Mutational analysis of a nanobody designed against ydhR

The target was the mono-oxygenase ydhR from Pseudomonadota, with the sequence: MITAIVNFKLPADIDAQKAAELFKGSAPKYRGMKGLVRKYYLFDAEKRIGGGVYLWKSKADAEAVYTPQWQAYIAERYGAPPEIRYFETSVVVDNETDTILADAA

The starting nanobody, numbered sequentially along its chain, was: EVQLVESGGGLVQPGGSLRLSCAASGGTSDTYTTGWFRQAPGKEREFVAAIDRKKGSTAYADSVKGRFTISADNSKNTAYLQMNSLKPEDTAVYYCAKVRWYYDIDWGQGTLVTVSS

Predicted starting complex, target first:
Amino acid sequence: MITAIVNFKLPADIDAQKAAELFKGSAPKYRGMKGLVRKYYLFDAEKRIGGGVYLWKSKADAEAVYTPQWQAYIAERYGAPPEIRYFETSVVVDNETDTILADAA
Amino acid sequence: EVQLVESGGGLVQPGGSLRLSCAASGGTSDTYTTGWFRQAPGKEREFVAAIDRKKGSTAYADSVKGRFTISADNSKNTAYLQMNSLKPEDTAVYYCAKVRWYYDIDWGQGTLVTVSS
Repeated sequence: MITAIVNFKLPADIDAQKAAELFKGSAPKYRGMKGLVRKYYLFDAEKRIGGGVYLWKSKADAEAVYTPQWQAYIAERYGAPPEIRYFETSVVVDNETDTILADAA
Repeated sequence: EVQLVESGGGLVQPGGSLRLSCAASGGTSDTYTTGWFRQAPGKEREFVAAIDRKKGSTAYADSVKGRFTISADNSKNTAYLQMNSLKPEDTAVYYCAKVRWYYDIDWGQGTLVTVSS
């Protein structure tokens, strides 16, 4: 599995409550999305950073969403490209479901 | 460019029903959801419902779950919001929205729904 951390600058007029409402509007896109295990919507009002943490089954699944066209579109619309950082993810602990997702050793 | 046109707003008594329509024209991207938001006088605009027209997956605000149903007709590029068991608290201007992700939202002009005796 692989984790993608995607960050970009917030619009100046968005606060935490507005961001939460807007994020809900996009959520259906990610339900059942190929290869997506989990997504967290992120908001940092102090540093003015928005984004998401995505847990993907593979990097190929992630890259099918974070296309060069999508990145160019974001850069044009928000004035800067998204920052995308990938991390290999071998273990996930989920205390709400009492599960451990792990690669075979 | 996508243009969004809402219709179906009006005056209705508590317990009544309305169906809102959102017709989309222009734009051909498959990377967005169609959503409904609402804004009551003196309040912030809030999320109501959204649908991914390709997969049919939905999301609803807790305040409308079980009363409102969002659907889509892809042949007409139109999304619908069926509003049942309406309450005075549902009074607002309802906005159709094209939601790509995060803050990438295109808004319609809005349609007024008034729930009053």

All structures and binding effects described here were computed, and experiments would be needed to confirm them.

The first mutant carried K55R in CDR2, where Lys55 had hydrogen-bonded to the backbone of target Lys29. It greatly underperformed the starting design, the initial baseline, in silico. No reliable binding mode emerged, perhaps because the broader guanidinium group could not reproduce the lysine's geometry.

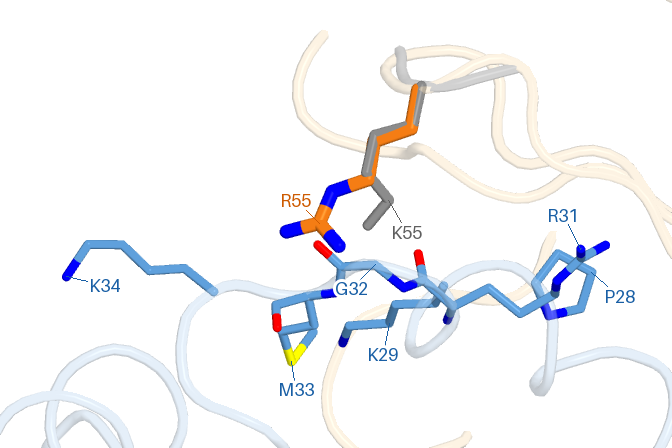
K55R is overlaid on the baseline pose, with the old side chain gray, the new one orange and target residues, including Lys29 and Gly32, blue. Only one of the repeated predictions is pictured each time, with dashes for its possible hydrogen bonds; a bond that most other predictions lack is treated as absent in the text.

D52M and V99F changed CDR2 Asp52, which lay against target Pro28 and Lys29, and CDR3 Val99, which touched target Gly25 and Ser26. The predicted effect was strongly negative. The nanobody could not be placed with confidence, and either larger side chain may have crowded this target helix.

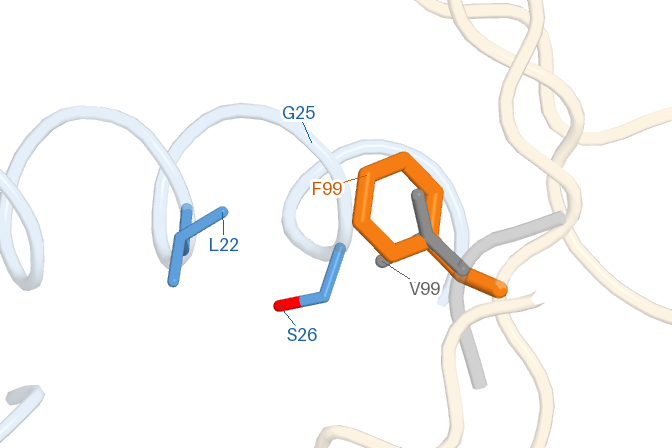
V99F is overlaid on the baseline pose near target Leu22, Gly25 and Ser26.

K55D replaced the lysine bonded to the target's Lys29 backbone, while R100N replaced a CDR3 arginine that only grazed target Lys29 and Tyr73. Predicted binding was far weaker. The new interface was uncertain, but aspartate cannot donate the lysine's hydrogen bond, which may have contributed.

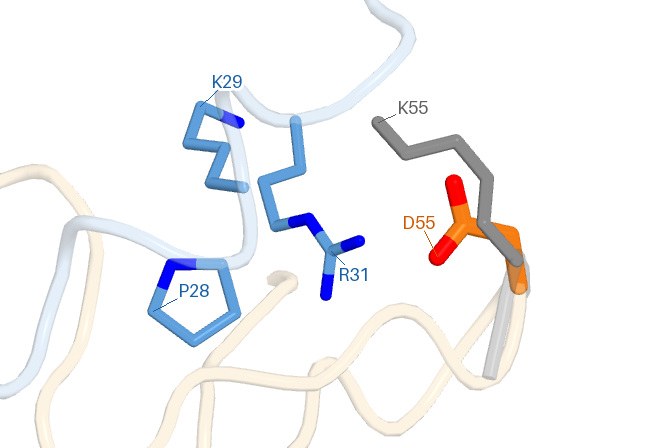
K55D is shown with target Pro28, Lys29 and Arg31.

The next mutant combined D52G with Y102F. Binder Asp52 had touched target Pro28 and Lys29, while CDR3 Tyr102 had contacted target Phe8, Phe23, Tyr41 and Gly51 and hydrogen-bonded to Tyr54. The calculation strongly disfavored the pair and gave no dependable complex. Glycine may have loosened CDR2, although its effect was inseparable from that of the lost hydroxyl.

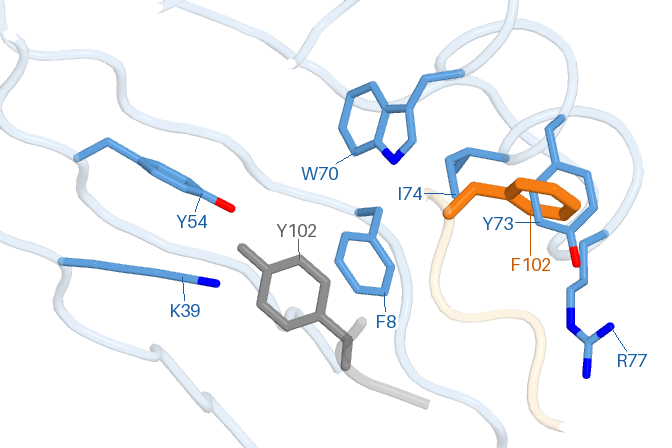
Y102F is overlaid on the baseline pose near target Phe8, Tyr54 and Trp70.

D104M altered a CDR3 aspartate that formed a salt bridge with target Arg77 and hydrogen-bonded to Tyr73 and, through its backbone, Tyr78. The mutation was computed to be highly unfavorable. No clear binding mode remained, plausibly because neutral methionine could not supply the carboxylate's polar interactions.

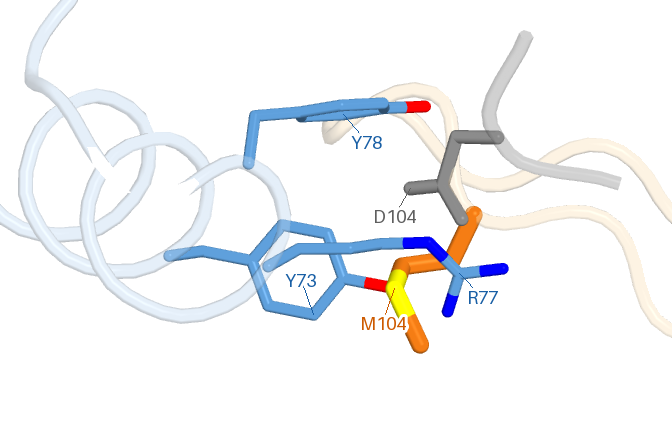
D104M is overlaid on the baseline pose near target Tyr73, Arg77 and Tyr78.

V99N placed an amide where binder Val99 had rested against target Gly25 and Ser26. This mutant underperformed in silico by a wide margin. Its contacts could not be assigned, but burying a polar group without suitable partners may have been costly.

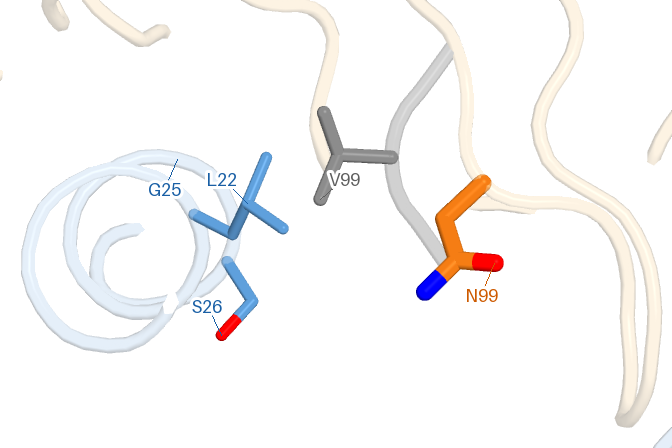
V99N is overlaid on the baseline pose beside target Gly25 and Ser26.

In CDR3, W101T and I105A shortened Trp101, which touched target Trp70, and Ile105, which touched target Leu22. Predicted binding was much weaker, with no trustworthy complex. Both mutations removed hydrophobic surface, so either could have been responsible.

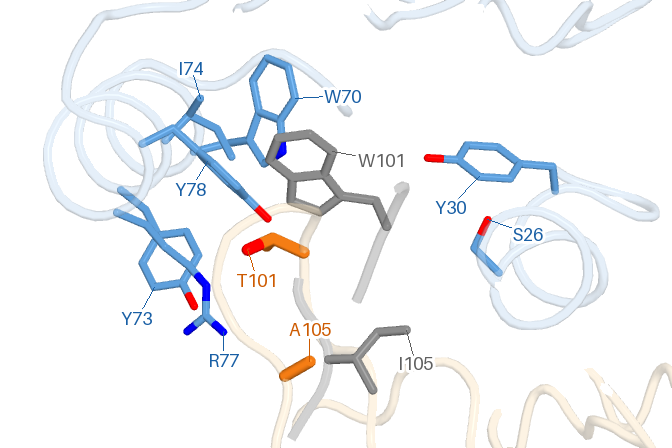
W101T and I105A are overlaid on the baseline pose near target Trp70, Tyr73 and Ile74.

Y102V removed the binder ring that had contacted target Phe8, Phe23, Tyr41 and Gly51, along with its hydrogen bond to Tyr54. The predicted effect was positive, and this mutant became the baseline. Val102 lay against target Phe23 and Ser26, and framework Glu46 gained contact with target Glu21. A wholly nonpolar side chain may have suited the surroundings of Phe23 better than one with a hydroxyl to accommodate.

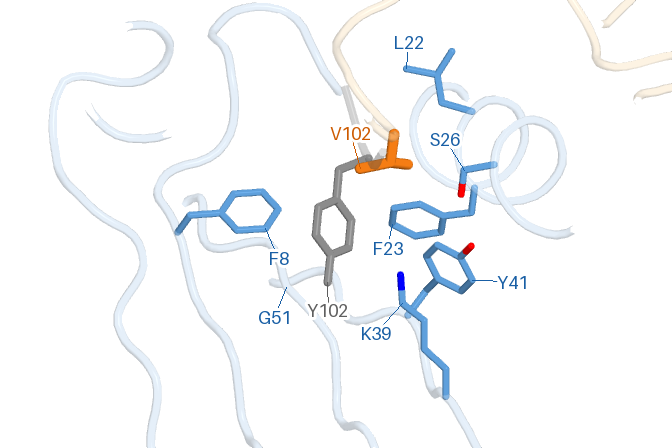
Y102V is shown with target Phe8, Phe23, Ser26 and Tyr41.

T33V and D52S changed CDR1 Thr33 and CDR2 Asp52, both touching target Pro28 in the new baseline. The combination was heavily disfavored by the calculation. Its placement was uncertain, suggesting that even modest changes in polarity or shape mattered beside this proline.

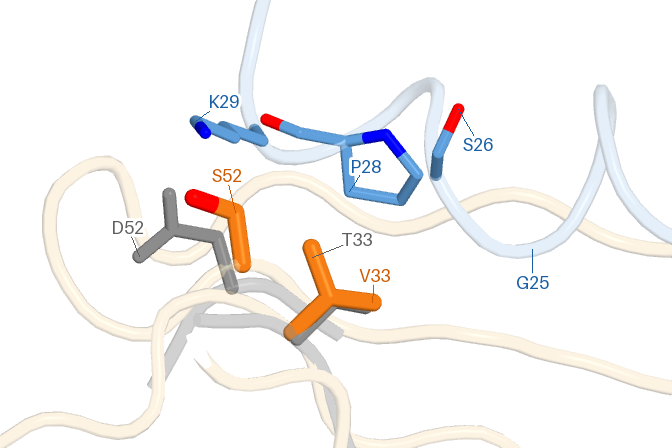
T33V and D52S are overlaid on the baseline pose near target Pro28 and Lys29.

W101I and V102G replaced binder Trp101, now among target Phe8, Trp70, Ile74 and Tyr78, and binder Val102, beside target Phe23 and Ser26. The mutant severely underperformed in silico and lacked a credible binding mode. The smaller residues probably left hydrophobic space unfilled, and glycine may have made CDR3 too flexible.

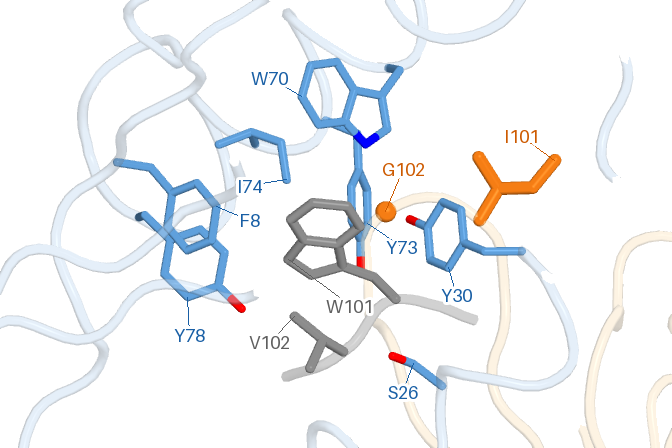
W101I and V102G are overlaid on the baseline pose near target Phe8, Trp70 and Tyr78.

I105V trimmed a carbon from binder Ile105, which rested on target Leu22. Predicted binding was essentially unchanged, and the baseline was kept. Val105 only brushed Leu22, and binder Glu46, Val99 and Tyr103 lost contact with target Glu21, Gly25 and Leu22, respectively. These contacts apparently contributed little.

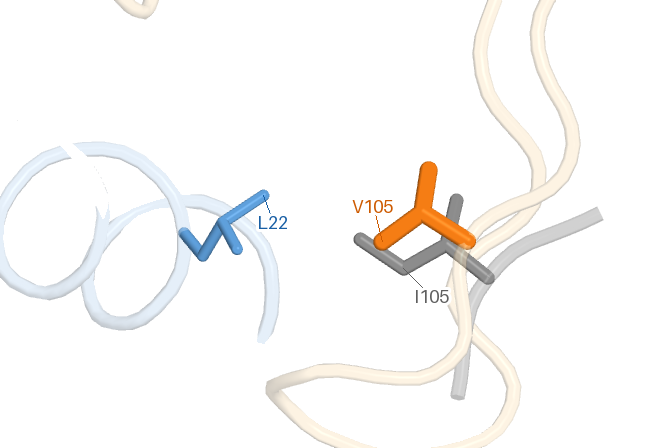
I105V is shown beside target Leu22.

A50W enlarged a CDR2 alanine facing target Gly25 and Pro28. It came with Y103E, at a CDR3 tyrosine that contacted target Phe8, Leu10, Pro11, Ile14, Leu22 and Phe23 and whose backbone hydrogen-bonded to Arg77. The predicted effect was sharply negative, leaving the interface undefined. Tryptophan may have clashed with the helix, or glutamate may have fitted the tyrosine's site poorly.

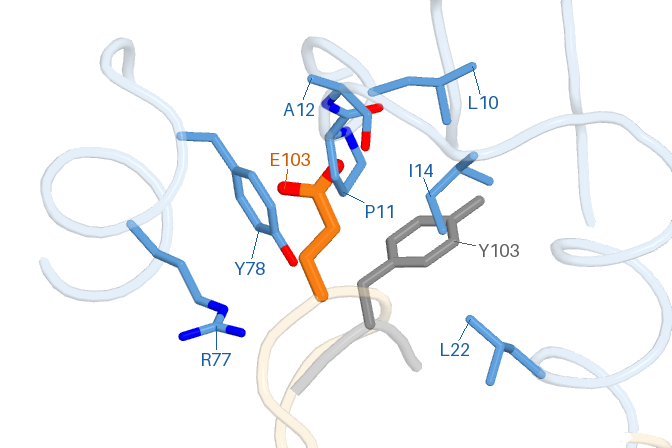
Y103E is overlaid on the baseline pose near target Leu10, Ile14 and Arg77.

T33A and T58Y altered binder Thr33, beside target Pro28, and CDR2 Thr58, whose backbone hydrogen-bonded to target Arg31. Together they were computed to be very unfavorable. No reliable complex was available to distinguish lost packing at position 33 from added bulk at position 58.

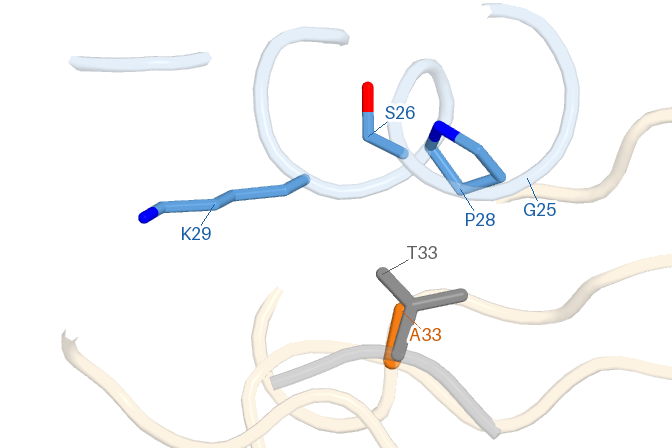
T33A is overlaid on the baseline pose near target Gly25 and Pro28.

S57N changed a CDR2 serine that hydrogen-bonded to the target's Pro28 backbone and touched Arg31, while Y103E again removed the ring from the target's hydrophobic patch around Leu10. Predicted binding was far weaker, and the orientation was unresolved. Asparagine may have been too long for the serine's bond, though the glutamate could equally have been responsible.

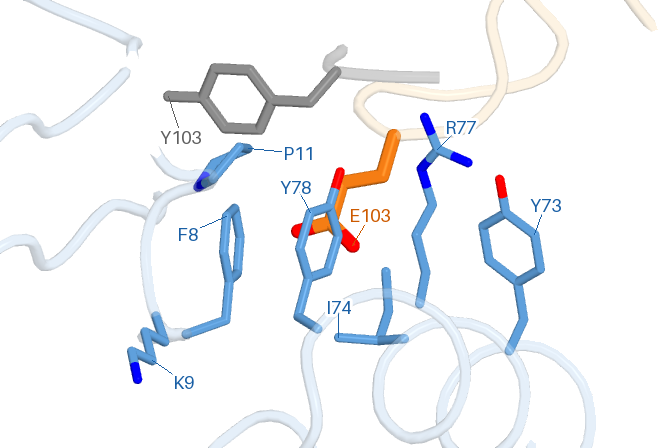
Y103E is overlaid on the baseline pose near target Phe8, Pro11 and Tyr78.

S57T and Y103R replaced the same binder serine and tyrosine, beside target Pro28 and Leu10, respectively. The calculation strongly disfavored this mutant and yielded no convincing interface. Repulsion between binder Arg103 and target Arg77 was one possible cause, and crowding by the threonine methyl another.

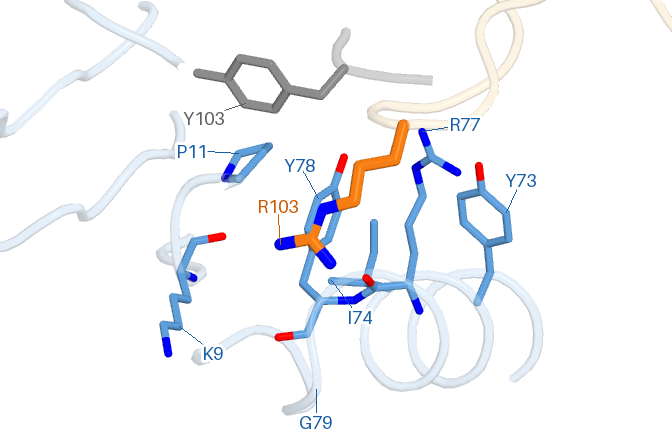
Y103R is overlaid on the baseline pose near target Pro11, Arg77 and Tyr78.

T33Y introduced an aromatic ring where binder Thr33 met target Pro28. The mutant underperformed greatly in silico. Its contacts were indeterminate, but the space against the helix was probably too tight for tyrosine.

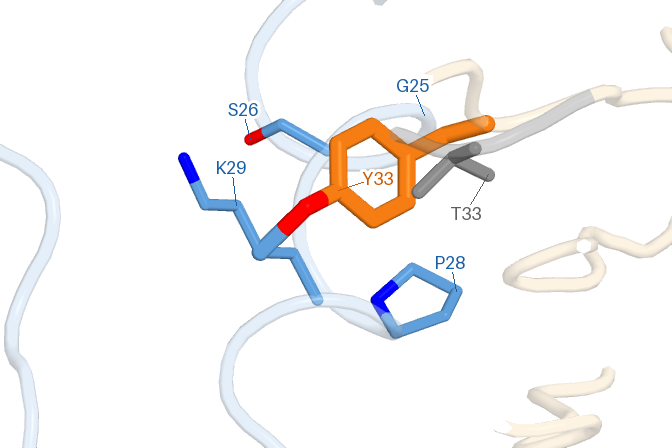
T33Y is shown with target Gly25, Ser26, Pro28 and Lys29.

Y103L and D104G replaced the binder tyrosine on the hydrophobic patch and the aspartate bonded to target Tyr73 and Arg77. The predicted effect was negative. The nanobody shifted, leaving Leu103 against target Tyr73 and Arg77 and Gly104 scarcely reaching target Leu22. Framework Phe37 lost contact with target Leu22, as did Glu46 and Phe47 with target Glu21. Removing the salt bridge may have freed the loop to move.

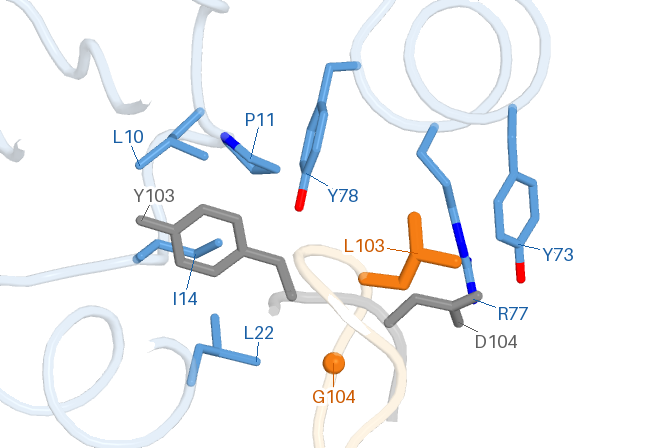
Y103L and D104G are shown with target Leu22, Tyr73 and Arg77.

T31D changed a CDR1 threonine without persistent target contacts, and Y103D changed the tyrosine lying across target Leu10, Ile14 and their neighbors. The pair was computed to be favorable and joined Y102V in the baseline. Asp103 kept the contact with target Ile14 and its backbone bond to Arg77, adding a salt bridge to Arg77 and a hydrogen bond to Tyr78. Binder Trp101 also gained a hydrogen bond to target Tyr78, while binder Glu46 and Val99 lost contact with target Glu21 and Gly25, respectively.

The new polar bonds plausibly outweighed the lost packing, although a contribution from Asp31 could not be excluded. The earlier glutamate mutants may have differed because of side-chain length or their accompanying mutations.

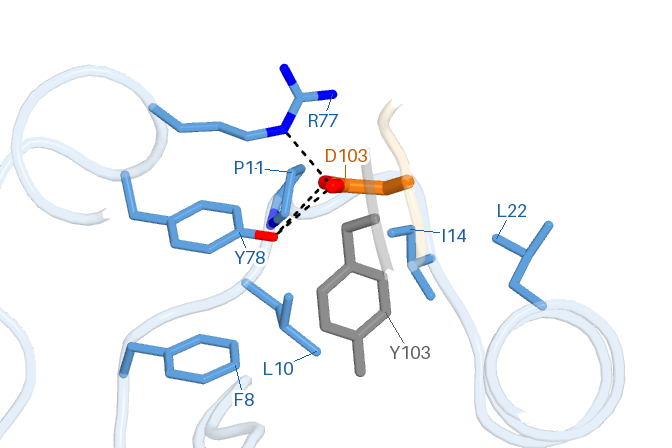
Y103D is shown with target Ile14, Arg77 and Tyr78.

S29D altered a CDR1 serine with no consistent target contact, and V102F enlarged the binder valine touching target Phe23. The mutant outperformed the baseline in silico and replaced it. Phe102 reached target Phe8, Leu10, Leu22 and Phe23, binder Asp104 gained packing against target Tyr73, and binder Asp29 remained without a steady partner. The phenyl ring probably covered hydrophobic surface vacated by Tyr103, an opportunity absent when Y102F accompanied D52G, but its effect was not isolated from S29D.

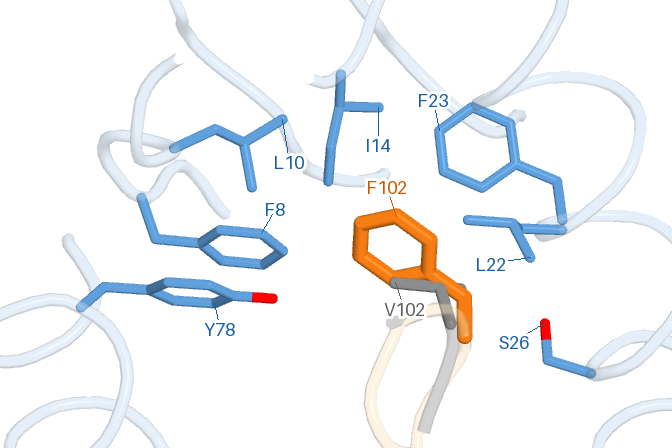
V102F is shown with target Phe8, Leu10, Leu22 and Phe23.

This mutant was the best overall, with far stronger predicted binding than the starting design. It carried the net mutations S29D, T31D, Y102F and Y103D, giving the sequence: EVQLVESGGGLVQPGGSLRLSCAASGGTDDDYTTGWFRQAPGKEREFVAAIDRKKGSTAYADSVKGRFTISADNSKNTAYLQMNSLKPEDTAVYYCAKVRWFDDIDWGQGTLVTVSS

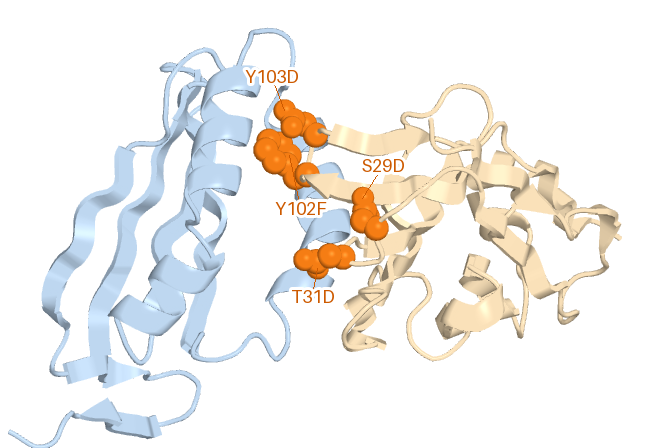
The final complex is shown with the target pale blue, the binder pale orange and side chains differing from the start as orange spheres.

Overall, the predictions favored a CDR3 with an aromatic pair followed by an acidic pair. Trp101 lay among target Phe8, Trp70, Tyr73 and Ile74, Phe102 covered the patch around target Leu10 and Phe23, and Asp103 and Asp104 both engaged target Arg77 and its nearby tyrosines. Binder position 105 tolerated valine, while the value of the aspartates at 29 and 31 remained unestablished.

Along target Gly25 to Arg31, the predictions favored keeping the binder's compact Thr33, Ala50, Asp52 and Val99, together with the hydrogen bonds from Lys55, Ser57 and the Thr58 backbone. Single mutations argued against tyrosine at binder position 33, arginine at 55, asparagine at 99 and methionine at 104. Paired mutations suggested, less directly, avoiding added bulk against the Pro28 helix, a smaller residue at 101 or a positive charge at 103.